# A nanobody against a PadR transcription regulator

Our target is the N-terminal domain-containing protein of a PadR transcription regulator from the Parcubacteria group. The site has two parts: a helical surface, and the strands that lie beside it. We approach it with a nanobody, a single antibody domain with three binding loops, CDR1 to CDR3.

Here is the target: MNNDHTPLTPAVFHILLALSSEERHGYDIMKQVAKDSNNSVTMGPGTLYGSIKRMIDSGLITEVGTKLGENNKERIYYRLTAKGRKQLGAEINRYSAVVKMVKKSAPQFS

And here is the starting nanobody: DVQLQESGGGLVQAGGSLRLSCAASGSVSDLFAMGWWRQAPGKEREFVARIIGDKHKRLADSVKGRFTISIDSAENTLALQMNRLKPEDTAVYYCFALKTSQYWGQGTQVTVSS

The predicted pose of the binder on its target:
């Protein structure tokens, strides 16, 4: 159970982050993850759908509907749940605490 | 490549029931999502139901309470149980699957007579 103490993986963190500003379909999530991470986190469709399935099963995100995309392809959209939003906030707070510690204890890295 | 084959369509009187099945060439457990769309003559294809994995289901408002979508892992099929059918349900029903790309079946005709 990853909802209290276990850090998020980079993929889970960046998918939550990509969905924090708006609902997105899978291709848009892949693009936003790459953009937000400056290409240090990238994923193909198989990895993305595997992550999305596990995140839906864990209650972090949910499917919200279907729209036709730019090429008239069906696109499934996702959003954060309340649980997903809470876990994203906790992870951001964890990173914030590390940054504050570095500024005090090891400023040569800041 | 995923190949999909629908079965179970036919003619039924209003108020009746039909069960559609969709066989997949690979394991259904390897698919992200499966579902059903339908197309009546002269109309655009419309969403009927989708399942993500084996438990996250969405149904169109027009069929909620009457239709049920499920995956049968033992038979490696997607099913659509259609109850209390209405003439408005008359359409060709298409199975679809999503792995990394979308795949569609050739469709099965459902005709509901009044």

Numbering runs sequentially along each chain and follows no antibody scheme. All structures and binding effects here are model predictions, so experiments could tell a different story.

At the outset, the binder's F32, I52, H56, L98 and T100 rest against the helical surface, while its W37, R50, R58, F96 and Q102 meet the strands. A script picks the mutations, and we compare each variant with the best design so far, which we call the reference.

## CDR2 along the strand

We begin with R58G. Predicted binding to the target drops sharply. In the reference, the binder's R58 lies against the target's E63 and V64, hydrogen-bonds to their backbone and forms a salt bridge with E63. Glycine has no side chain to do any of this, and the variant finds no reliable binding pose.

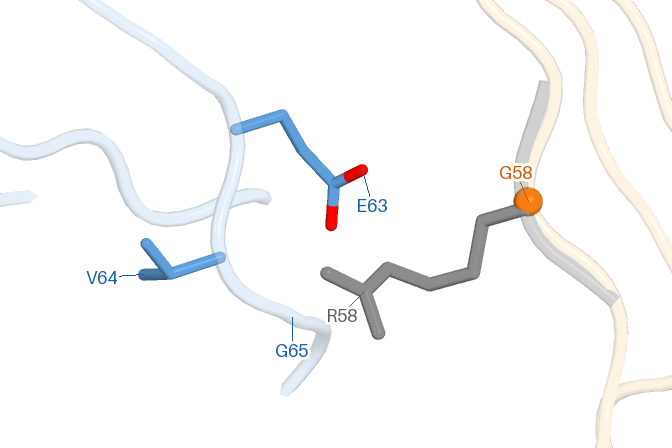
R58G laid onto the earlier pose near E63, V64 and G65, with the old side chain gray, the new one orange and the target's residues blue. Here and below, any dashes link polar atoms that lie close in one sampled model; the discussion ignores those that don't recur across predictions.

Now take R58L. The modelled grip on the target loosens greatly, again without a trustworthy pose. Leucine restores some bulk, but it has no charge and its side chain cannot donate a hydrogen bond. We can infer that this strand calls for arginine's reach and polar tip.

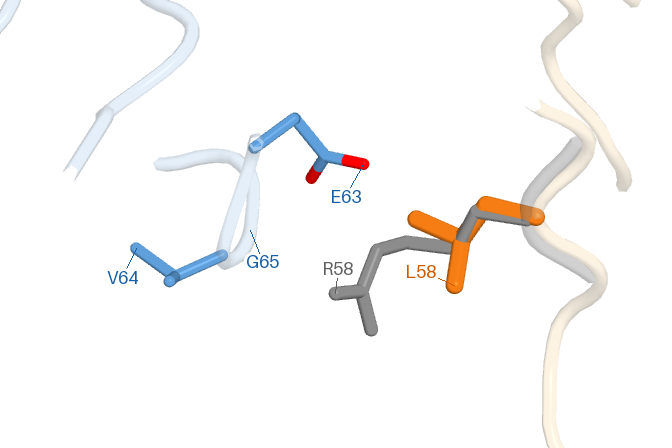
R58L laid onto the earlier pose, beside the target's E63, V64 and G65.

## The loops facing the helical surface

For K55N/K99W, the computed result is weaker binding. The binder's K55, in CDR2, only grazes the target's D57, and its K99, in CDR3, only grazes Y49. Yet the variant has no dependable pose. Such light contacts explain little, and we cannot say which mutation is responsible.

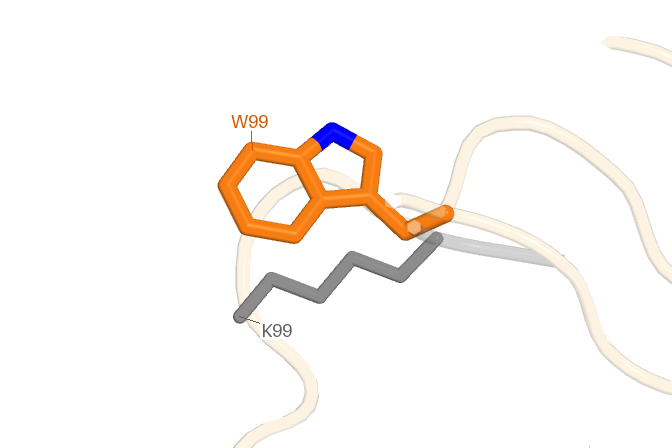
K99W, with no target residue near enough to be drawn.

Following F32L/R58T, predicted affinity decreases steeply. The binder's F32, in CDR1, normally nestles among the target's Y49, I52, K53 and Y78. Leucine offers less surface there, while threonine at 58 gives up the salt bridge to E63. No convincing pose emerges. Since replacing R58 is already costly by itself, this tells us little about leucine at 32.

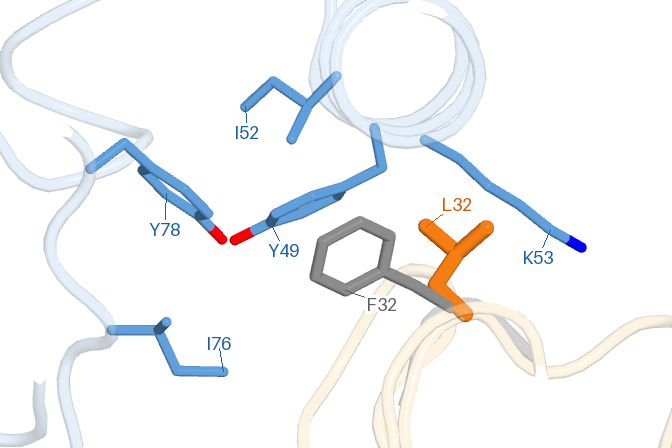
F32L laid onto the earlier pose, among the target's Y49, I52, K53, I76 and Y78.

With G53D, predicted binding falls a long way. The binder's G53, in CDR2, just brushes the target's K53. An aspartate might seem a natural partner for that lysine, but the model cannot place the variant with confidence. Perhaps the loop needs glycine's small size or backbone freedom, and the target's acidic D57 is also nearby.

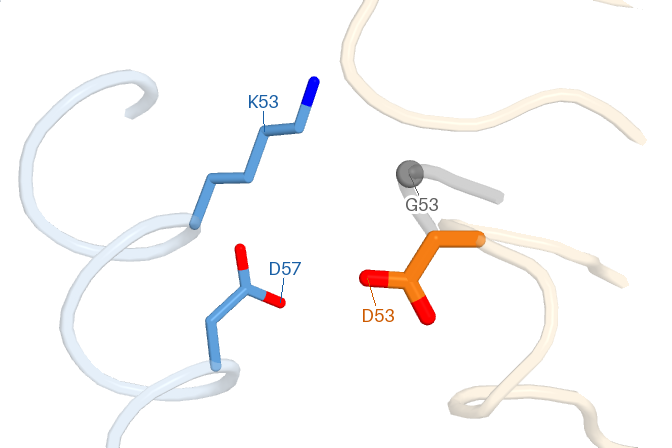
G53D laid onto the earlier pose, near the target's K53 and D57.

The modelled grip of the S29D/D54S variant neither tightens nor loosens appreciably. Binder position 29, in CDR1, skims the target's K53 as either serine or aspartate, and position 54, in CDR2, makes no lasting contact in either form. Elsewhere, the binder's W104 comes to rest on the target's N72, with no evident net benefit. We keep the reference.

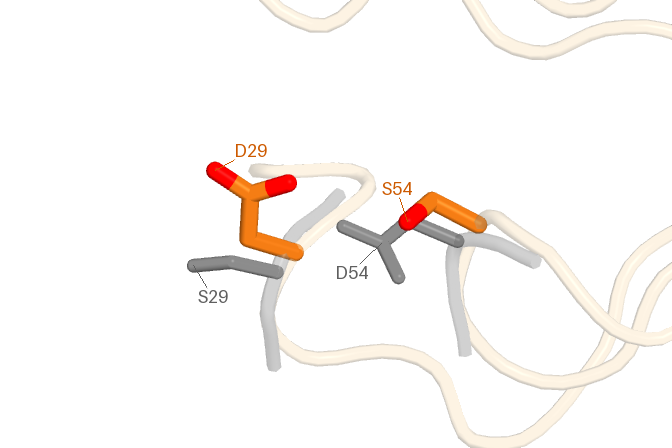
S29D and D54S, with no target residue within drawing range.

## CDR3 beside the strands

For F96H/S101D, we compute much tighter binding. The binder's F96 lies against the target's E74, which puts a nonpolar ring next to a charged group. Histidine keeps that packing and adds a hydrogen bond to E74. Meanwhile, position 101 goes from no steady contact to a light touch on the target's K73, whose positive charge suits an aspartate.

The binder's W104 also picks up the target's N72, and its F32 loses the target's Y78. Better polar matching is a plausible reason for the gain, though we cannot divide the credit between the mutations. We carry both forward as the new reference.

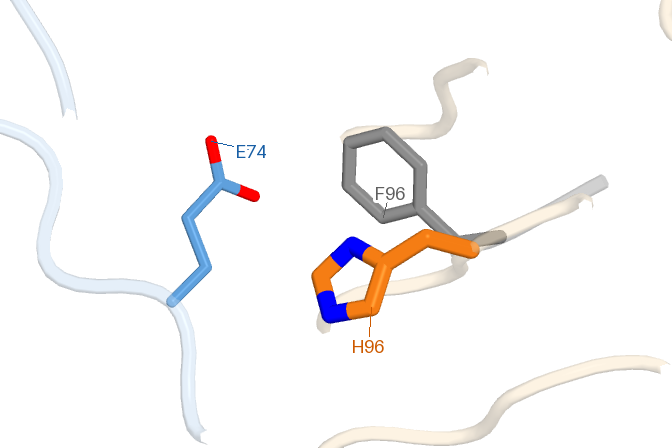
F96H next to the target's E74.

## CDR2 between the glutamates

Following R50Y, predicted affinity decreases sharply. The binder's R50 forms salt bridges with the target's E63 and E74 and leans on I76. Tyrosine is large and can hydrogen-bond, but its rigid, neutral ring cannot balance those negative charges. The variant has no reliable pose.

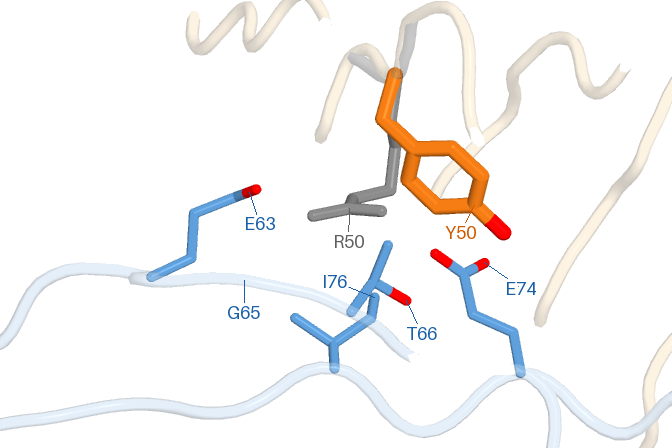
R50Y laid onto the earlier pose, with the target's E63, G65, T66, E74 and I76.

Given R50L/G53P, modelled binding drops heavily. Leucine puts a hydrocarbon where the binder's arginine links E63 and E74, and proline stiffens the loop next to the target's K53. Either could account for the lack of a credible pose.

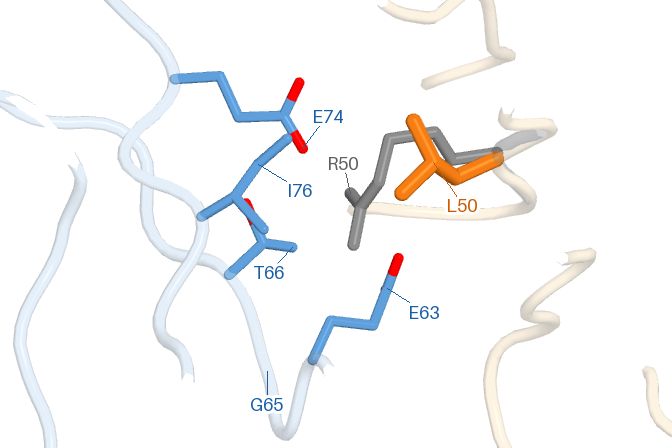
R50L laid onto the earlier pose, near the target's E63, G65, T66, E74 and I76.

The predicted grip of the R50K variant is far looser. Lysine keeps the positive charge, and still the pose becomes uncertain. Arginine ends in a broad, flat group that can donate hydrogen bonds in several directions. Lysine's compact tip is probably less able to serve both of the target's glutamates.

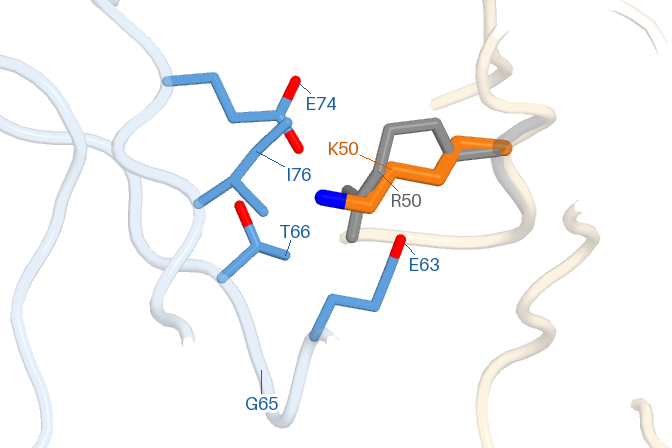
R50K laid onto the earlier pose, facing the target's E63, G65, T66, E74 and I76.

For R50Q/R58I, the computation gives much weaker binding. This pair removes the binder's salt bridges to E63 and E74, along with the hydrogen bond from R58 to the backbone of the target's V64. No dependable pose remains.

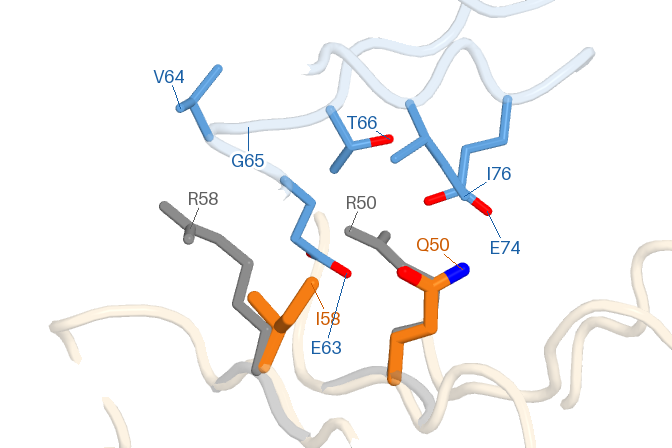
R50Q and R58I laid onto the earlier pose, along the target's E63, V64, G65, T66, E74 and I76.

Following R50Q alone, predicted affinity is roughly maintained. The glutamine makes no steady contact with the target, however, and the nanobody sits in a different pose. So arginine appears necessary for the original arrangement, while this variant finds an alternative that the contacts do not explain. The comparison also points to R58I as a liability in the preceding pair. Our reference stays, with R50 in place.

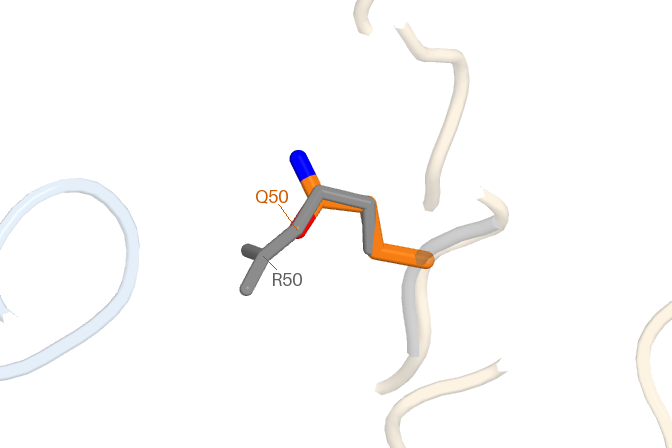
R50Q, with the old binder laid onto the new pose and no target residue close enough to draw.

## Contacts from CDR3 and CDR2

Given D101E, predicted binding stays about level. The binder's aspartate touches the target's K73 only lightly, and the longer glutamate has no persistent contact at all. That touch seems to contribute little at this stage. We retain D101.

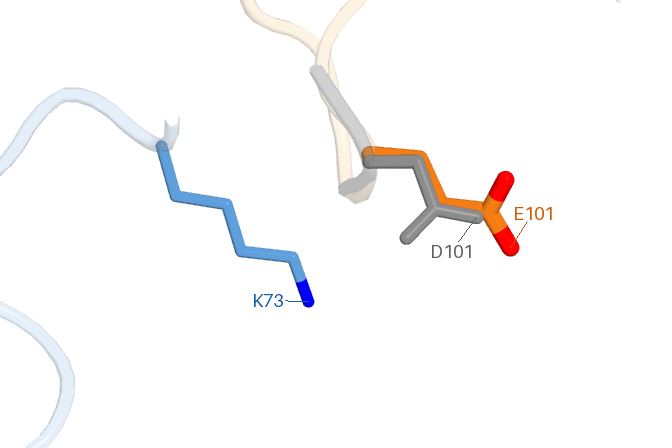
D101E near the target's K73.

The modelled grip of the L98I variant tightens. Both side chains, in the binder's CDR3, pack against the target's Y49, and the only other change is that the binder's R58 stops packing on V64. The contacts therefore do not explain the gain. Isoleucine branches closer to the backbone, which may fit the tyrosine better or steady the loop. This variant becomes the reference.

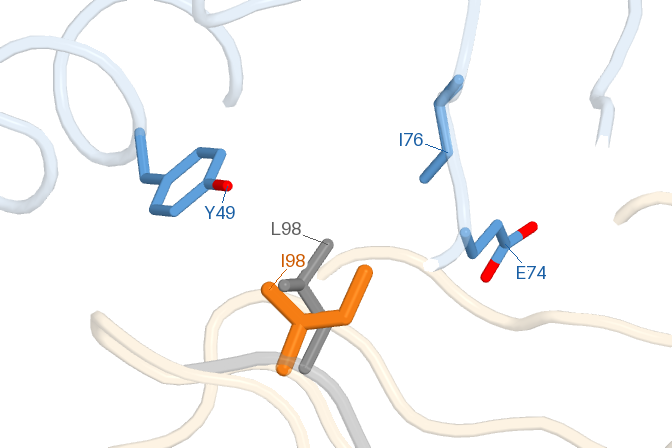
L98I with the target's Y49, E74 and I76.

For H56N, computed binding is essentially unaltered. Histidine and asparagine at this CDR2 position both rest on the target's I56, which suggests that the contact does not need a ring. We stay with H56.

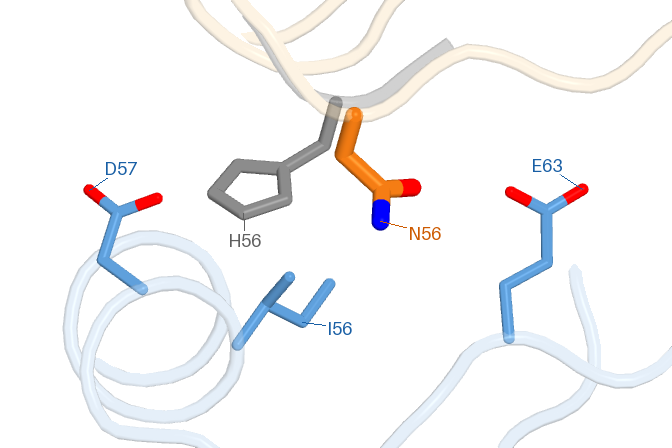
H56N beside the target's I56, D57 and E63.

## CDR1 and the neighboring loops

Following F32W, predicted affinity decreases greatly. The binder's phenylalanine fits against the target's Y49, I52 and K53, whereas the tryptophan variant cannot be placed reliably. The larger ring system is probably too much for the space available.

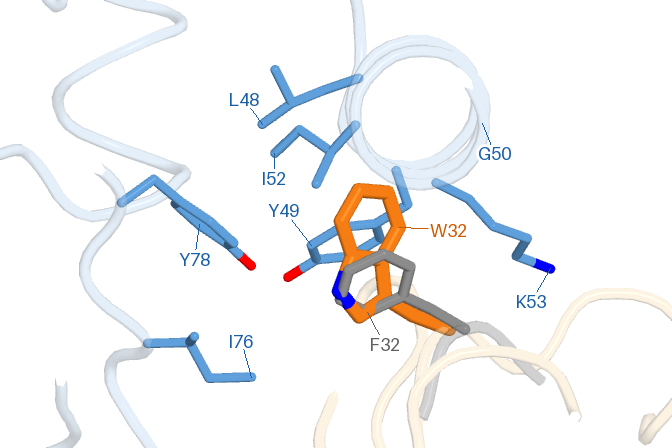
F32W laid onto the earlier pose, among the target's L48, Y49, G50, I52, K53, I76 and Y78.

With R50P/K55T, modelled binding drops steeply, and no convincing pose is found. Proline gives up the binder's salt bridges to E63 and E74 and its packing on I76, and may distort the backbone too. Threonine replaces a lysine that scarcely reaches the target's D57. Proline is the likelier cause, but the pair does not isolate it.

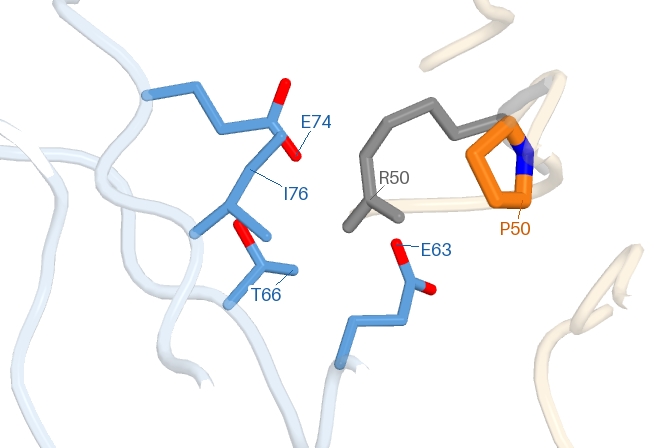
R50P laid onto the earlier pose, near the target's E63, T66, E74 and I76.

The predicted grip of the G53N/I98V variant loosens greatly. Where the binder's glycine only brushes the target's K53, asparagine packs on K53 and D57 and hydrogen-bonds to D57 and the backbone of K53. Valine still meets the target's Y49, and the binder's R58 regains its packing on V64.

So a richer set of contacts can accompany a poorer result. Asparagine may strain the loop, which would agree with G53D, or the smaller valine may cover Y49 less well. We cannot separate the two, and neither is kept.

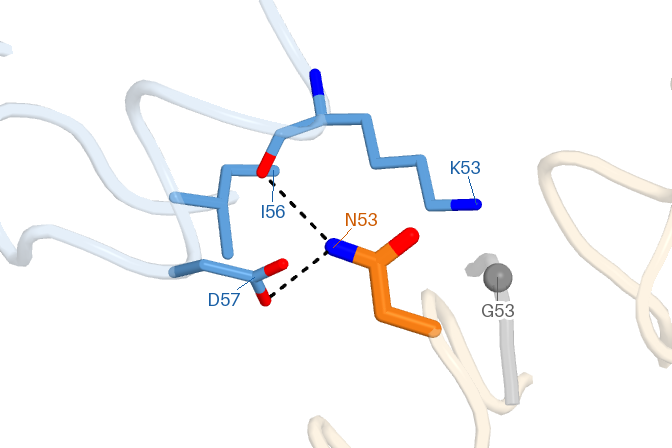
G53N against the target's K53, I56 and D57.

## What this target asks of a binder

The best design carries F96H/L98I/S101D. It is predicted to bind far better than the starting nanobody, with a confidently modelled interface.

Here is its sequence: DVQLQESGGGLVQAGGSLRLSCAASGSVSDLFAMGWWRQAPGKEREFVARIIGDKHKRLADSVKGRFTISIDSAENTLALQMNRLKPEDTAVYYCHAIKTDQYWGQGTQVTVSS

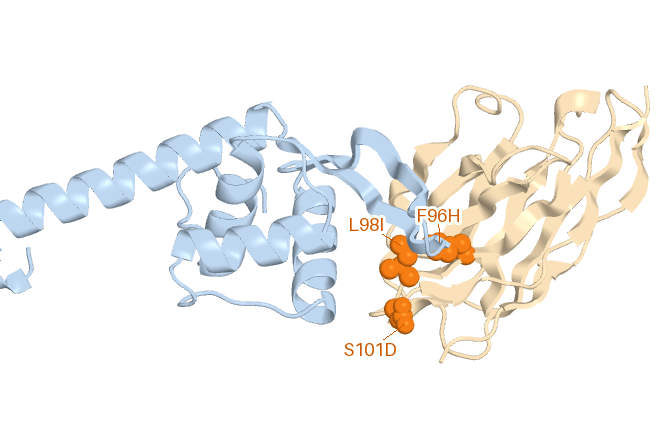
The whole final complex, with the target pale blue, the binder pale orange and the side chains that differ from the start as orange spheres.

Along the strands, the predictions favor polar partners of the proper shape. In this pose, that means arginine at binder position 50 to span the target's E63 and E74, and arginine at 58 to engage E63 and the backbone of V64. The binder's H96 and Q102 hydrogen-bond to E74, and in the final model its D101 forms a salt bridge with K73. H96 and D101 are favored as a pair, with glutamate also tolerated at 101. The framework residues W37, R45, F47 and W104 add packing around the target's T66, L68 and N72, though their importance is untested.

On the helical surface, the predictions favor closely fitted nonpolar side chains: phenylalanine at binder position 32 against the target's Y49, I52 and K53, and isoleucine at 98 against Y49. The binder's I52 and H56 cover the target's I56, and asparagine does about as well at 56.

They argue against replacing R58, enlarging F32 to tryptophan or giving up G53. They also argue for keeping R50: even lysine fares poorly there, and glutamine holds level only in a different pose. Throughout, the modelled interface rewards the fit of a side chain more consistently than added bulk or extra contacts.